The target is an ABM domain-containing protein from Cladophialophora, possibly a single domain of it.

Target sequence: MSKALQIPHEGITFHVTYKIDPSNVDKFIEALRPAWEATCNMPECIYFDVFHFSSEPGTFRITEVWNRDMEWIEENHVAKDHYQRYRNAIGSIVLKREFEILDRLQKWSIVKKGYLEGSVKTKDEL

Starting minibinder: MLRELVRAALRNGSAEVTTPNARLRLEPDPRNPGRPFRFTFEARDPDSDDARIIRRVLLYLPV

Here is the predicted structure of the unmutated complex.
Amino acid sequence: MSKALQIPHEGITFHVTYKIDPSNVDKFIEALRPAWEATCNMPECIYFDVFHFSSEPGTFRITEVWNRDMEWIEENHVAKDHYQRYRNAIGSIVLKREFEILDRLQKWSIVKKGYLEGSVKTKDEL
Amino acid sequence: MLRELVRAALRNGSAEVTTPNARLRLEPDPRNPGRPFRFTFEARDPDSDDARIIRRVLLYLPV
Repeated sequence: MSKALQIPHEGITFHVTYKIDPSNVDKFIEALRPAWEATCNMPECIYFDVFHFSSEPGTFRITEVWNRDMEWIEENHVAKDHYQRYRNAIGSIVLKREFEILDRLQKWSIVKKGYLEGSVKTKDEL
Repeated sequence: MLRELVRAALRNGSAEVTTPNARLRLEPDPRNPGRPFRFTFEARDPDSDDARIIRRVLLYLPV
């Protein structure tokens, strides 16, 4: 494999895929909202986005980039009430959860000026 | 039981537990054996007793 795939980087990227029965989508979104709000307040989470598979209703992907290692995230995010309440609230409706850890190849990353226009509010705007 | 599954996965490269209503699979990171690379939970009945037990253990894994 080329040297481009061996470039060390700090932090961790998660892809978490949830399969929810379409009848439970509203319940999933409402449980996610407070966890999302708390995560948005954490400067250590430098990217967070939520995607839905239009070809597979009820299937969501959340992508997160953290500038901390797994041990820190476990102690300061996963173990905290905001995350535990979310996990407990959705447990009965999750048909599948797939969690993957990835390395970000940072020099390939780009975010254009319009990405957040009209679709995302900061905590101060909520 | 589930701790032993996790240890076996880390030693052997992967592990899977299947119960009547749920399935858990762990694929460890070969560069970091104490950490899963991919972690998959499926539940036919997420409210079942066996699915709830598996799910609670997931809260304590280092992922």

All structures and binding effects here come from computation, not from experiment.

If the substitution F41->E were made in the starting design, binding would probably be severely compromised. F41, on the binder's third strand, forms a backbone hydrogen bond with target R97, and the variant has no reliable bound model. Glutamate keeps the same backbone groups, so the loss presumably comes from replacing an aromatic ring with a charge.

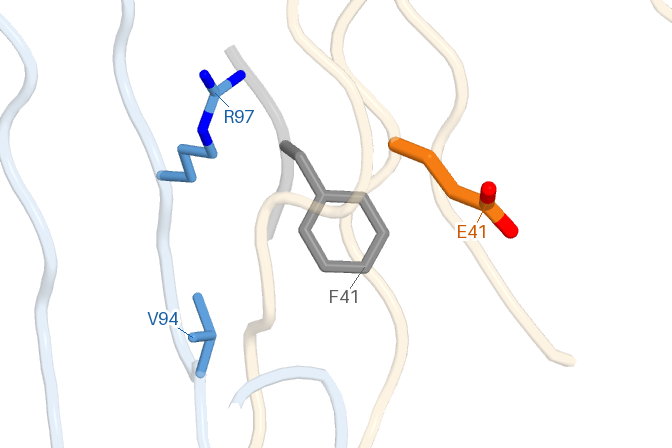
F41->E overlaid on the earlier pose near target V94 and R97, with the old side chain gray, the new one orange and target residues blue. These views use one predicted model apiece and draw its polar contacts as dashes; the text follows the consensus of the predictions, so the two can differ.

On the matter of F41->L + E42->A, predicted binding suffers badly, and no convincing complex emerges. Leucine keeps position 41 hydrophobic, while alanine cannot make E42's salt bridge to target K96. Either change could be responsible.

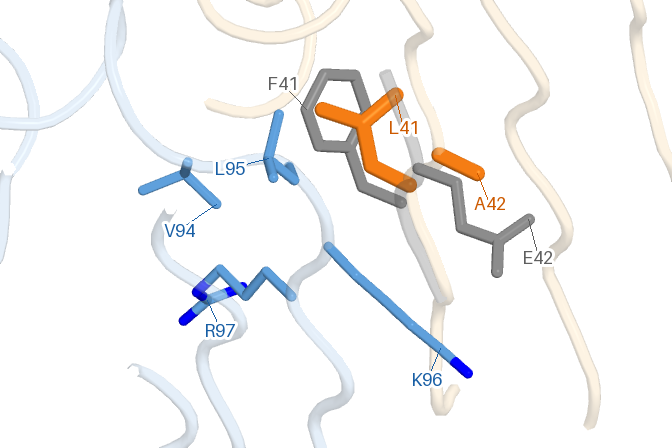
F41->L + E42->A overlaid on the earlier pose, with target V94, L95, K96 and R97.

With R38->T + L58->V in place, modelled binding is far weaker than for the current lead, still the starting design. Strand residue R38 lies against target E98 and E100 and pairs with the latter's charge, while L58, on the binder's second helix, only grazes target R87. Threonine cannot supply that salt bridge, but the variant's placement is uncertain and the two effects cannot be separated.

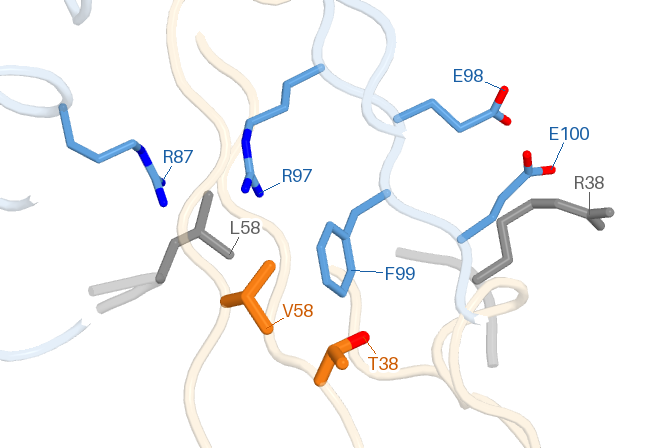
R38->T + L58->V overlaid on the earlier pose, with target R87 and R97 to E100.

If E42->R + A43->T were made, binding would probably fall sharply. Arginine puts a positive charge where E42 pairs with target K96, and threonine adds a branch where A43 bonds to the backbone of target L95. Repulsion is plausible, though there is no dependable complex to confirm it.

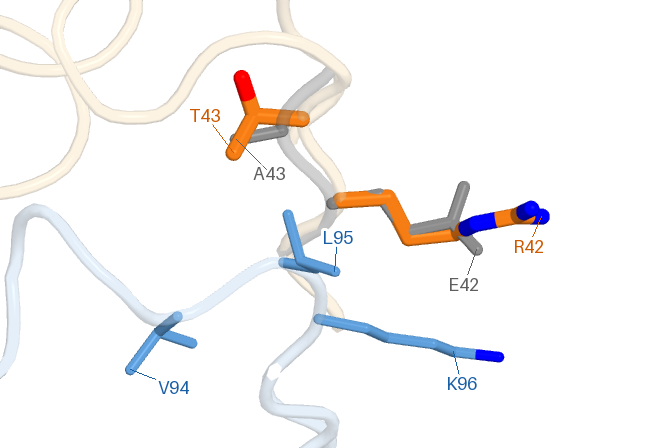
E42->R + A43->T overlaid on the earlier pose, with target V94, L95 and K96.

As for F39->Y + E42->D, predicted binding suffers greatly. Binder F39 rests on target F99 and shares a backbone hydrogen bond with it. Tyrosine adds a hydroxyl there, and aspartate shortens the reach toward target K96. Both changes are conservative, yet the model no longer settles on a binding mode.

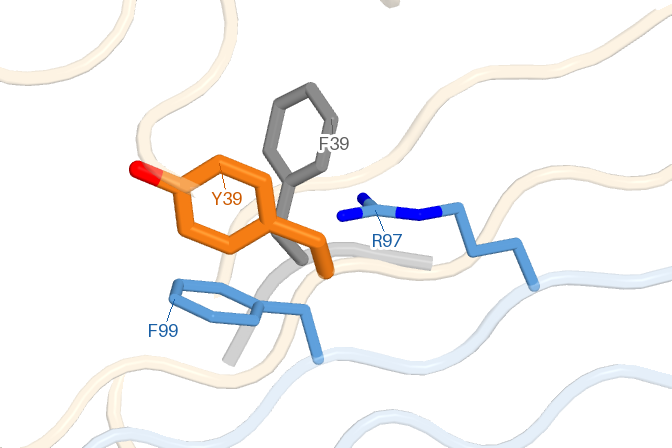
F39->Y, with target R97 and F99.

With F39->R in place, expected binding is weaker than for the current lead, and the pose becomes uncertain. A long, charged side chain probably suits the ring of target F99 poorly, especially with target R97 nearby.

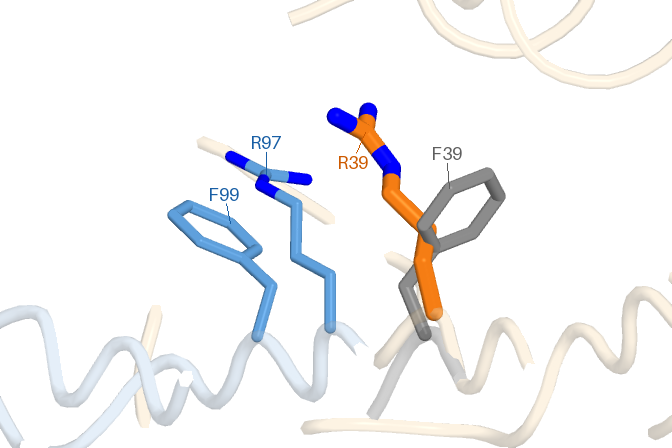
F39->R overlaid on the earlier pose, with target R97 and F99.

If R35->I + A43->L were made, binding would probably be much worse. Binder loop residue R35 leans on target M70 and I101, and isoleucine gives up its length and charge. Leucine adds bulk at the backbone pairing with target L95. No trustworthy complex remains to show which matters.

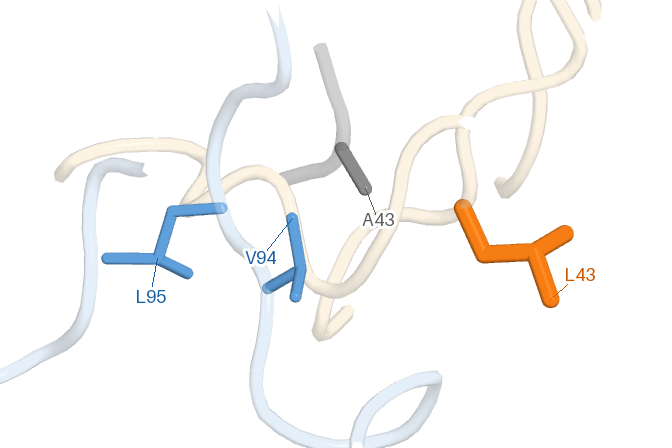
A43->L overlaid on the earlier pose, with target V94 and L95.

On the matter of R55->I, computed binding suffers heavily, with no clear docking. From the binder's second helix, R55 lies against target G91 and hydrogen-bonds to its backbone. An isoleucine side chain cannot donate that bond, which suggests that it helps anchor the helix.

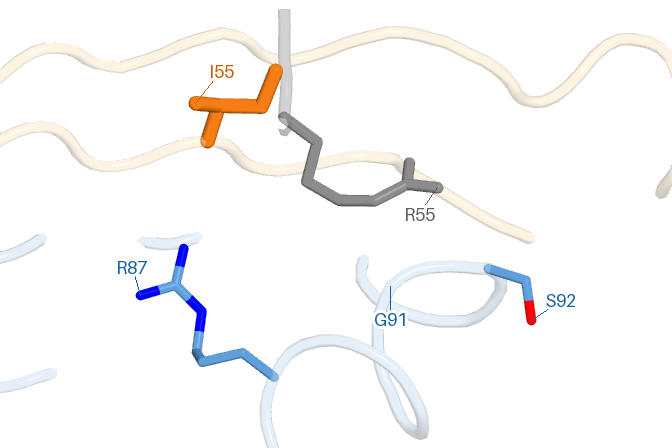
R55->I overlaid on the earlier pose, with target R87, G91 and S92.

With L58->Y in place, predicted binding is far weaker than for the current lead. Binder L58 has only a glancing contact with target R87, so the old contacts do not explain why the pose becomes unreliable. The larger ring may crowd the interface or the binder itself.

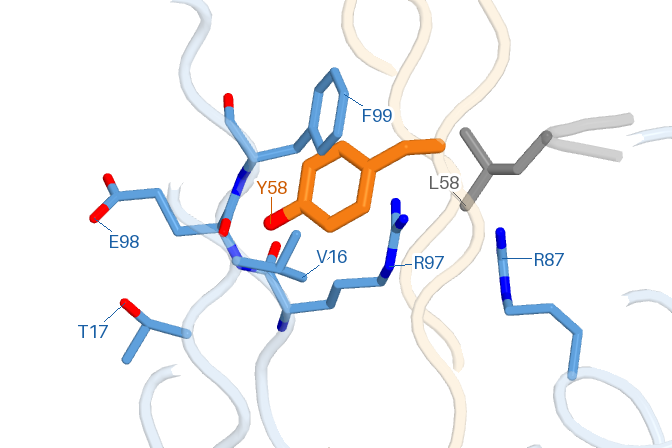
L58->Y overlaid on the earlier pose, with target V16, T17, R87 and R97 to F99.

If L59->W were made, binding would probably be compromised. Binder helix residue L59 sits against target R87, and the variant cannot be placed with confidence. A broad, rigid indole may fit poorly against this target helix.

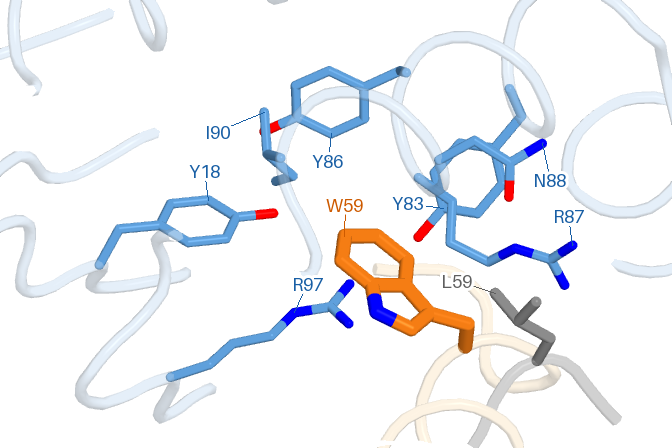
L59->W, with target Y18, Y83, Y86, R87, N88, I90 and R97.

On the matter of P62->G, predicted binding improves. In the binder's terminal loop, proline brushes target M70 and E74. Glycine keeps those light contacts and also approaches target V78 and F99, while binder L59 comes to rest on target Y83. Removing proline's ring probably frees the tail to settle against the target. This variant becomes the current lead.

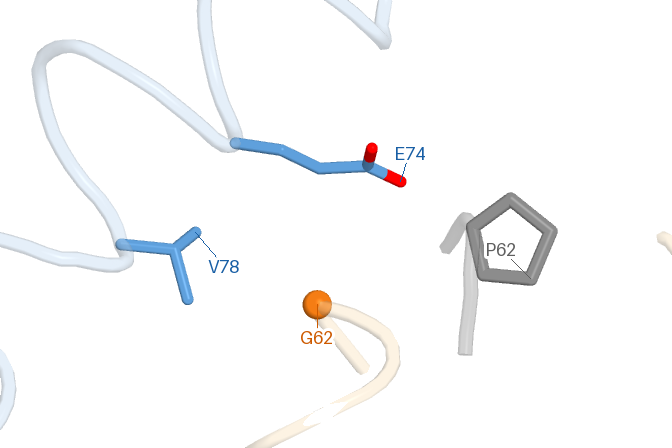
P62->G with the old binder overlaid on the new pose, beside target E74 and V78.

With F37->R + V63->T in place, modelled binding is stronger than for the current lead. Binder position 37 keeps its backbone hydrogen bond to target I101, which needs no aromatic ring. At the binder's end, V63 touches target F99 and bonds to target R87 through the backbone, whereas T63 makes a backbone bond to target R97 instead.

Binder F39 gains packing on target R97 and binder T40 trades its hydrogen bond with target E98 for packing. Binder R38 and L59 lose their packing on target E98 and Y83, respectively. These mixed changes single out neither substitution, and both are carried forward.

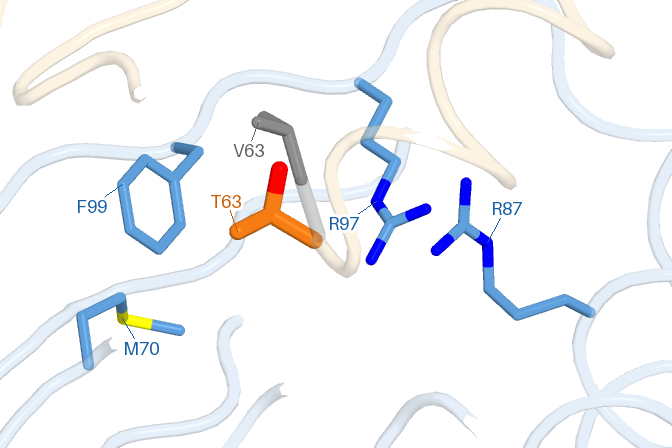
V63->T, with target M70, R87, R97 and F99.

If F39->V + L59->M were made, binding would probably be improved. Binder V39 gives up packing on target R97 but keeps both the backbone bond and the packing with target F99. Valine favors strands and, unlike tyrosine or arginine, is compact and wholly nonpolar. Flexible M59 stays on target R87 and adds a backbone hydrogen bond to target Q84.

Binder R38 and T40 recover their earlier contacts with target E98, and binder R35 exchanges a salt bridge with target E74 for packing on target I101. The pair joins the current lead, with the credit undivided.

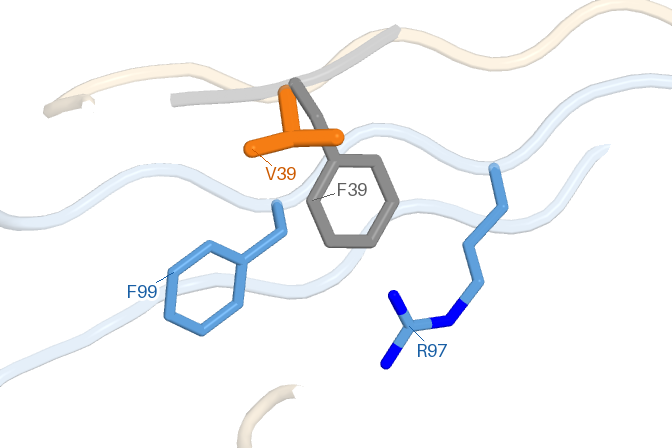
F39->V, with target R97 and F99.

As for R38->K + A43->V, predicted binding is essentially unaffected. Binder K38 stays positive and moves the salt bridge from target E100 to E98, while binder V43 adds packing on target L95 to the backbone bond. Binder R35 swings from target I101 back to E74, binder E42 loses its salt bridge with target K96, and binder D47 slips from target S92. Gains and losses appear to cancel, and the current lead stands.

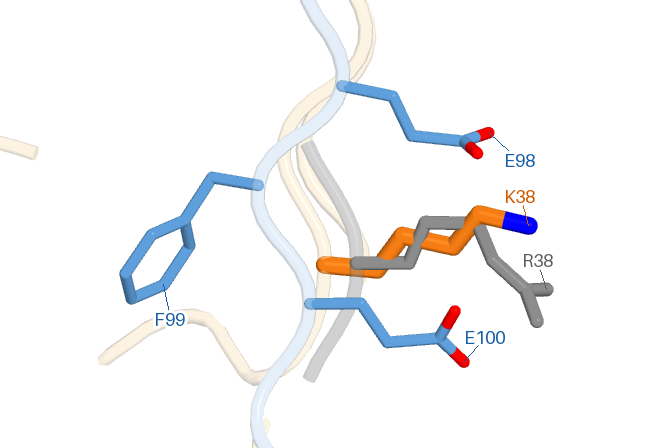
R38->K, with target E98, F99 and E100.

With F41->I + R55->G in place, expected binding is weaker than for the current lead. Binder I41 keeps the backbone bond to target R97 and adds packing there, but binder G55 loses hold of target G91 and only skims target R87. Binder M59 also loses its bond to target Q84.

New salt bridges from binder R7 and R35 to target E74 do not compensate. The result agrees with R55->I in suggesting that the arginine matters, although the change at 41 may contribute.

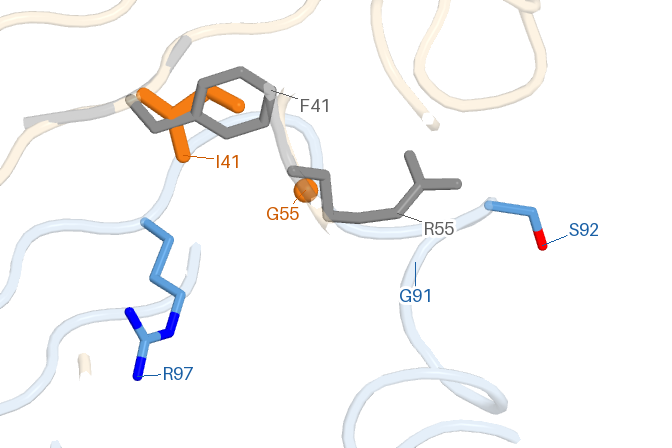
F41->I + R55->G, with target G91, S92 and R97.

If R23->T + M59->Q were made, binding would probably be strengthened. Position 23, on the binder's second strand, has no lasting target contact with either side chain. Binder Q59 keeps methionine's contacts, adds hydrogen bonds to target Q84 and N88, and packs against Q84. Binder T63 gains packing on target F99, while binder D47 loosens from target S92.

An amide both donates and accepts hydrogen bonds, so glutamine suits this polar patch and is the likelier cause, though it is not tested alone. Both substitutions pass into the current lead.

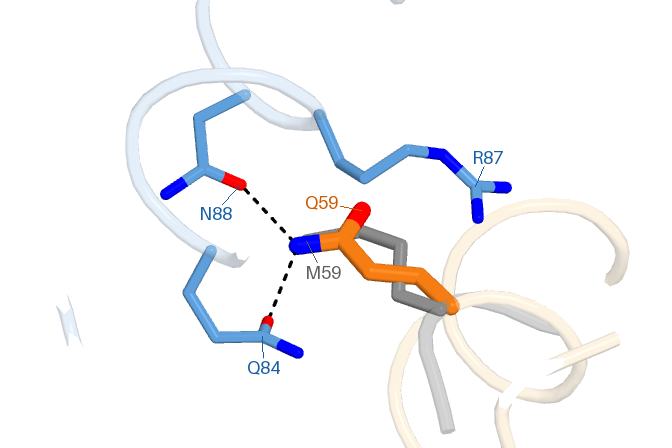
M59->Q, with target Q84, R87 and N88.

On the matter of F41->E + D47->R, predicted binding suffers. Binder E41 keeps the backbone bond to target R97, and binder R47 packs on target S92, which the loop's aspartate only grazes. Binder R7 and R35 pair with target E74 and binder T63 gains a backbone bond to target R87, but R35 leaves target I101 and binder Q59 loses its backbone bond to target Q84.

The complex survives here, unlike with F41->E in the starting design. Still, every variant replacing F41 fares worse, which hints that its ring supports the binder's shape.

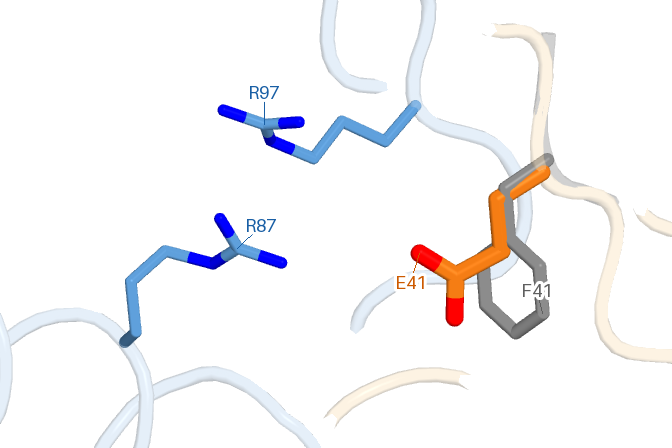
F41->E, with target R87 and R97.

The best design overall carries R23->T + F37->R + F39->V + L59->Q + P62->G + V63->T. It has a confidently modelled interface and is predicted to bind far better than the starting design.

Final sequence: MLRELVRAALRNGSAEVTTPNATLRLEPDPRNPGRPRRVTFEARDPDSDDARIIRRVLQYLGT

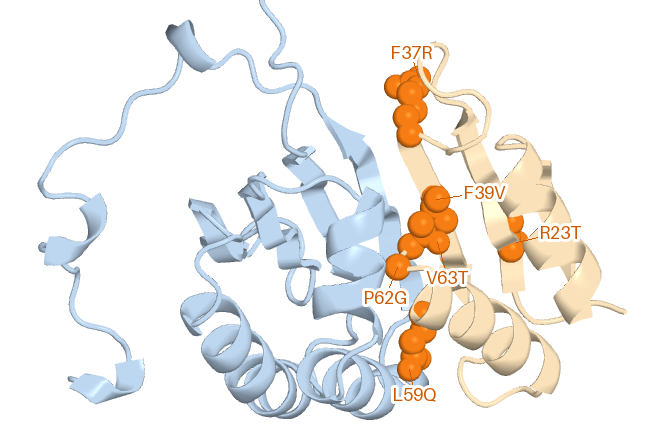
The final complex, with the target pale blue, the binder pale orange and side chains that differ from the start as orange spheres.

The predictions favor a binder that pairs its strand with the target's, with binder positions 37, 39, 41 and 43 bonding to the backbone of target I101, F99, R97 and L95. Along that strand they favor a positive residue at 38 facing target E98 and E100, a nonpolar one such as valine at 39, phenylalanine at 41, and probably glutamate at 42 beside target K96. On the binder's helix, they favor arginine at 55 for target G91 and glutamine at 59 for target Q84, R87 and N88, followed by a flexible glycine at 62.

They disfavor glutamate at 41, arginine at 39, tyrosine at 58, tryptophan at 59 and the loss of R55. Several of these warnings come only from the starting design, whose modelled pose is easily disrupted, so they may weigh less in a binder predicted to be more firmly seated.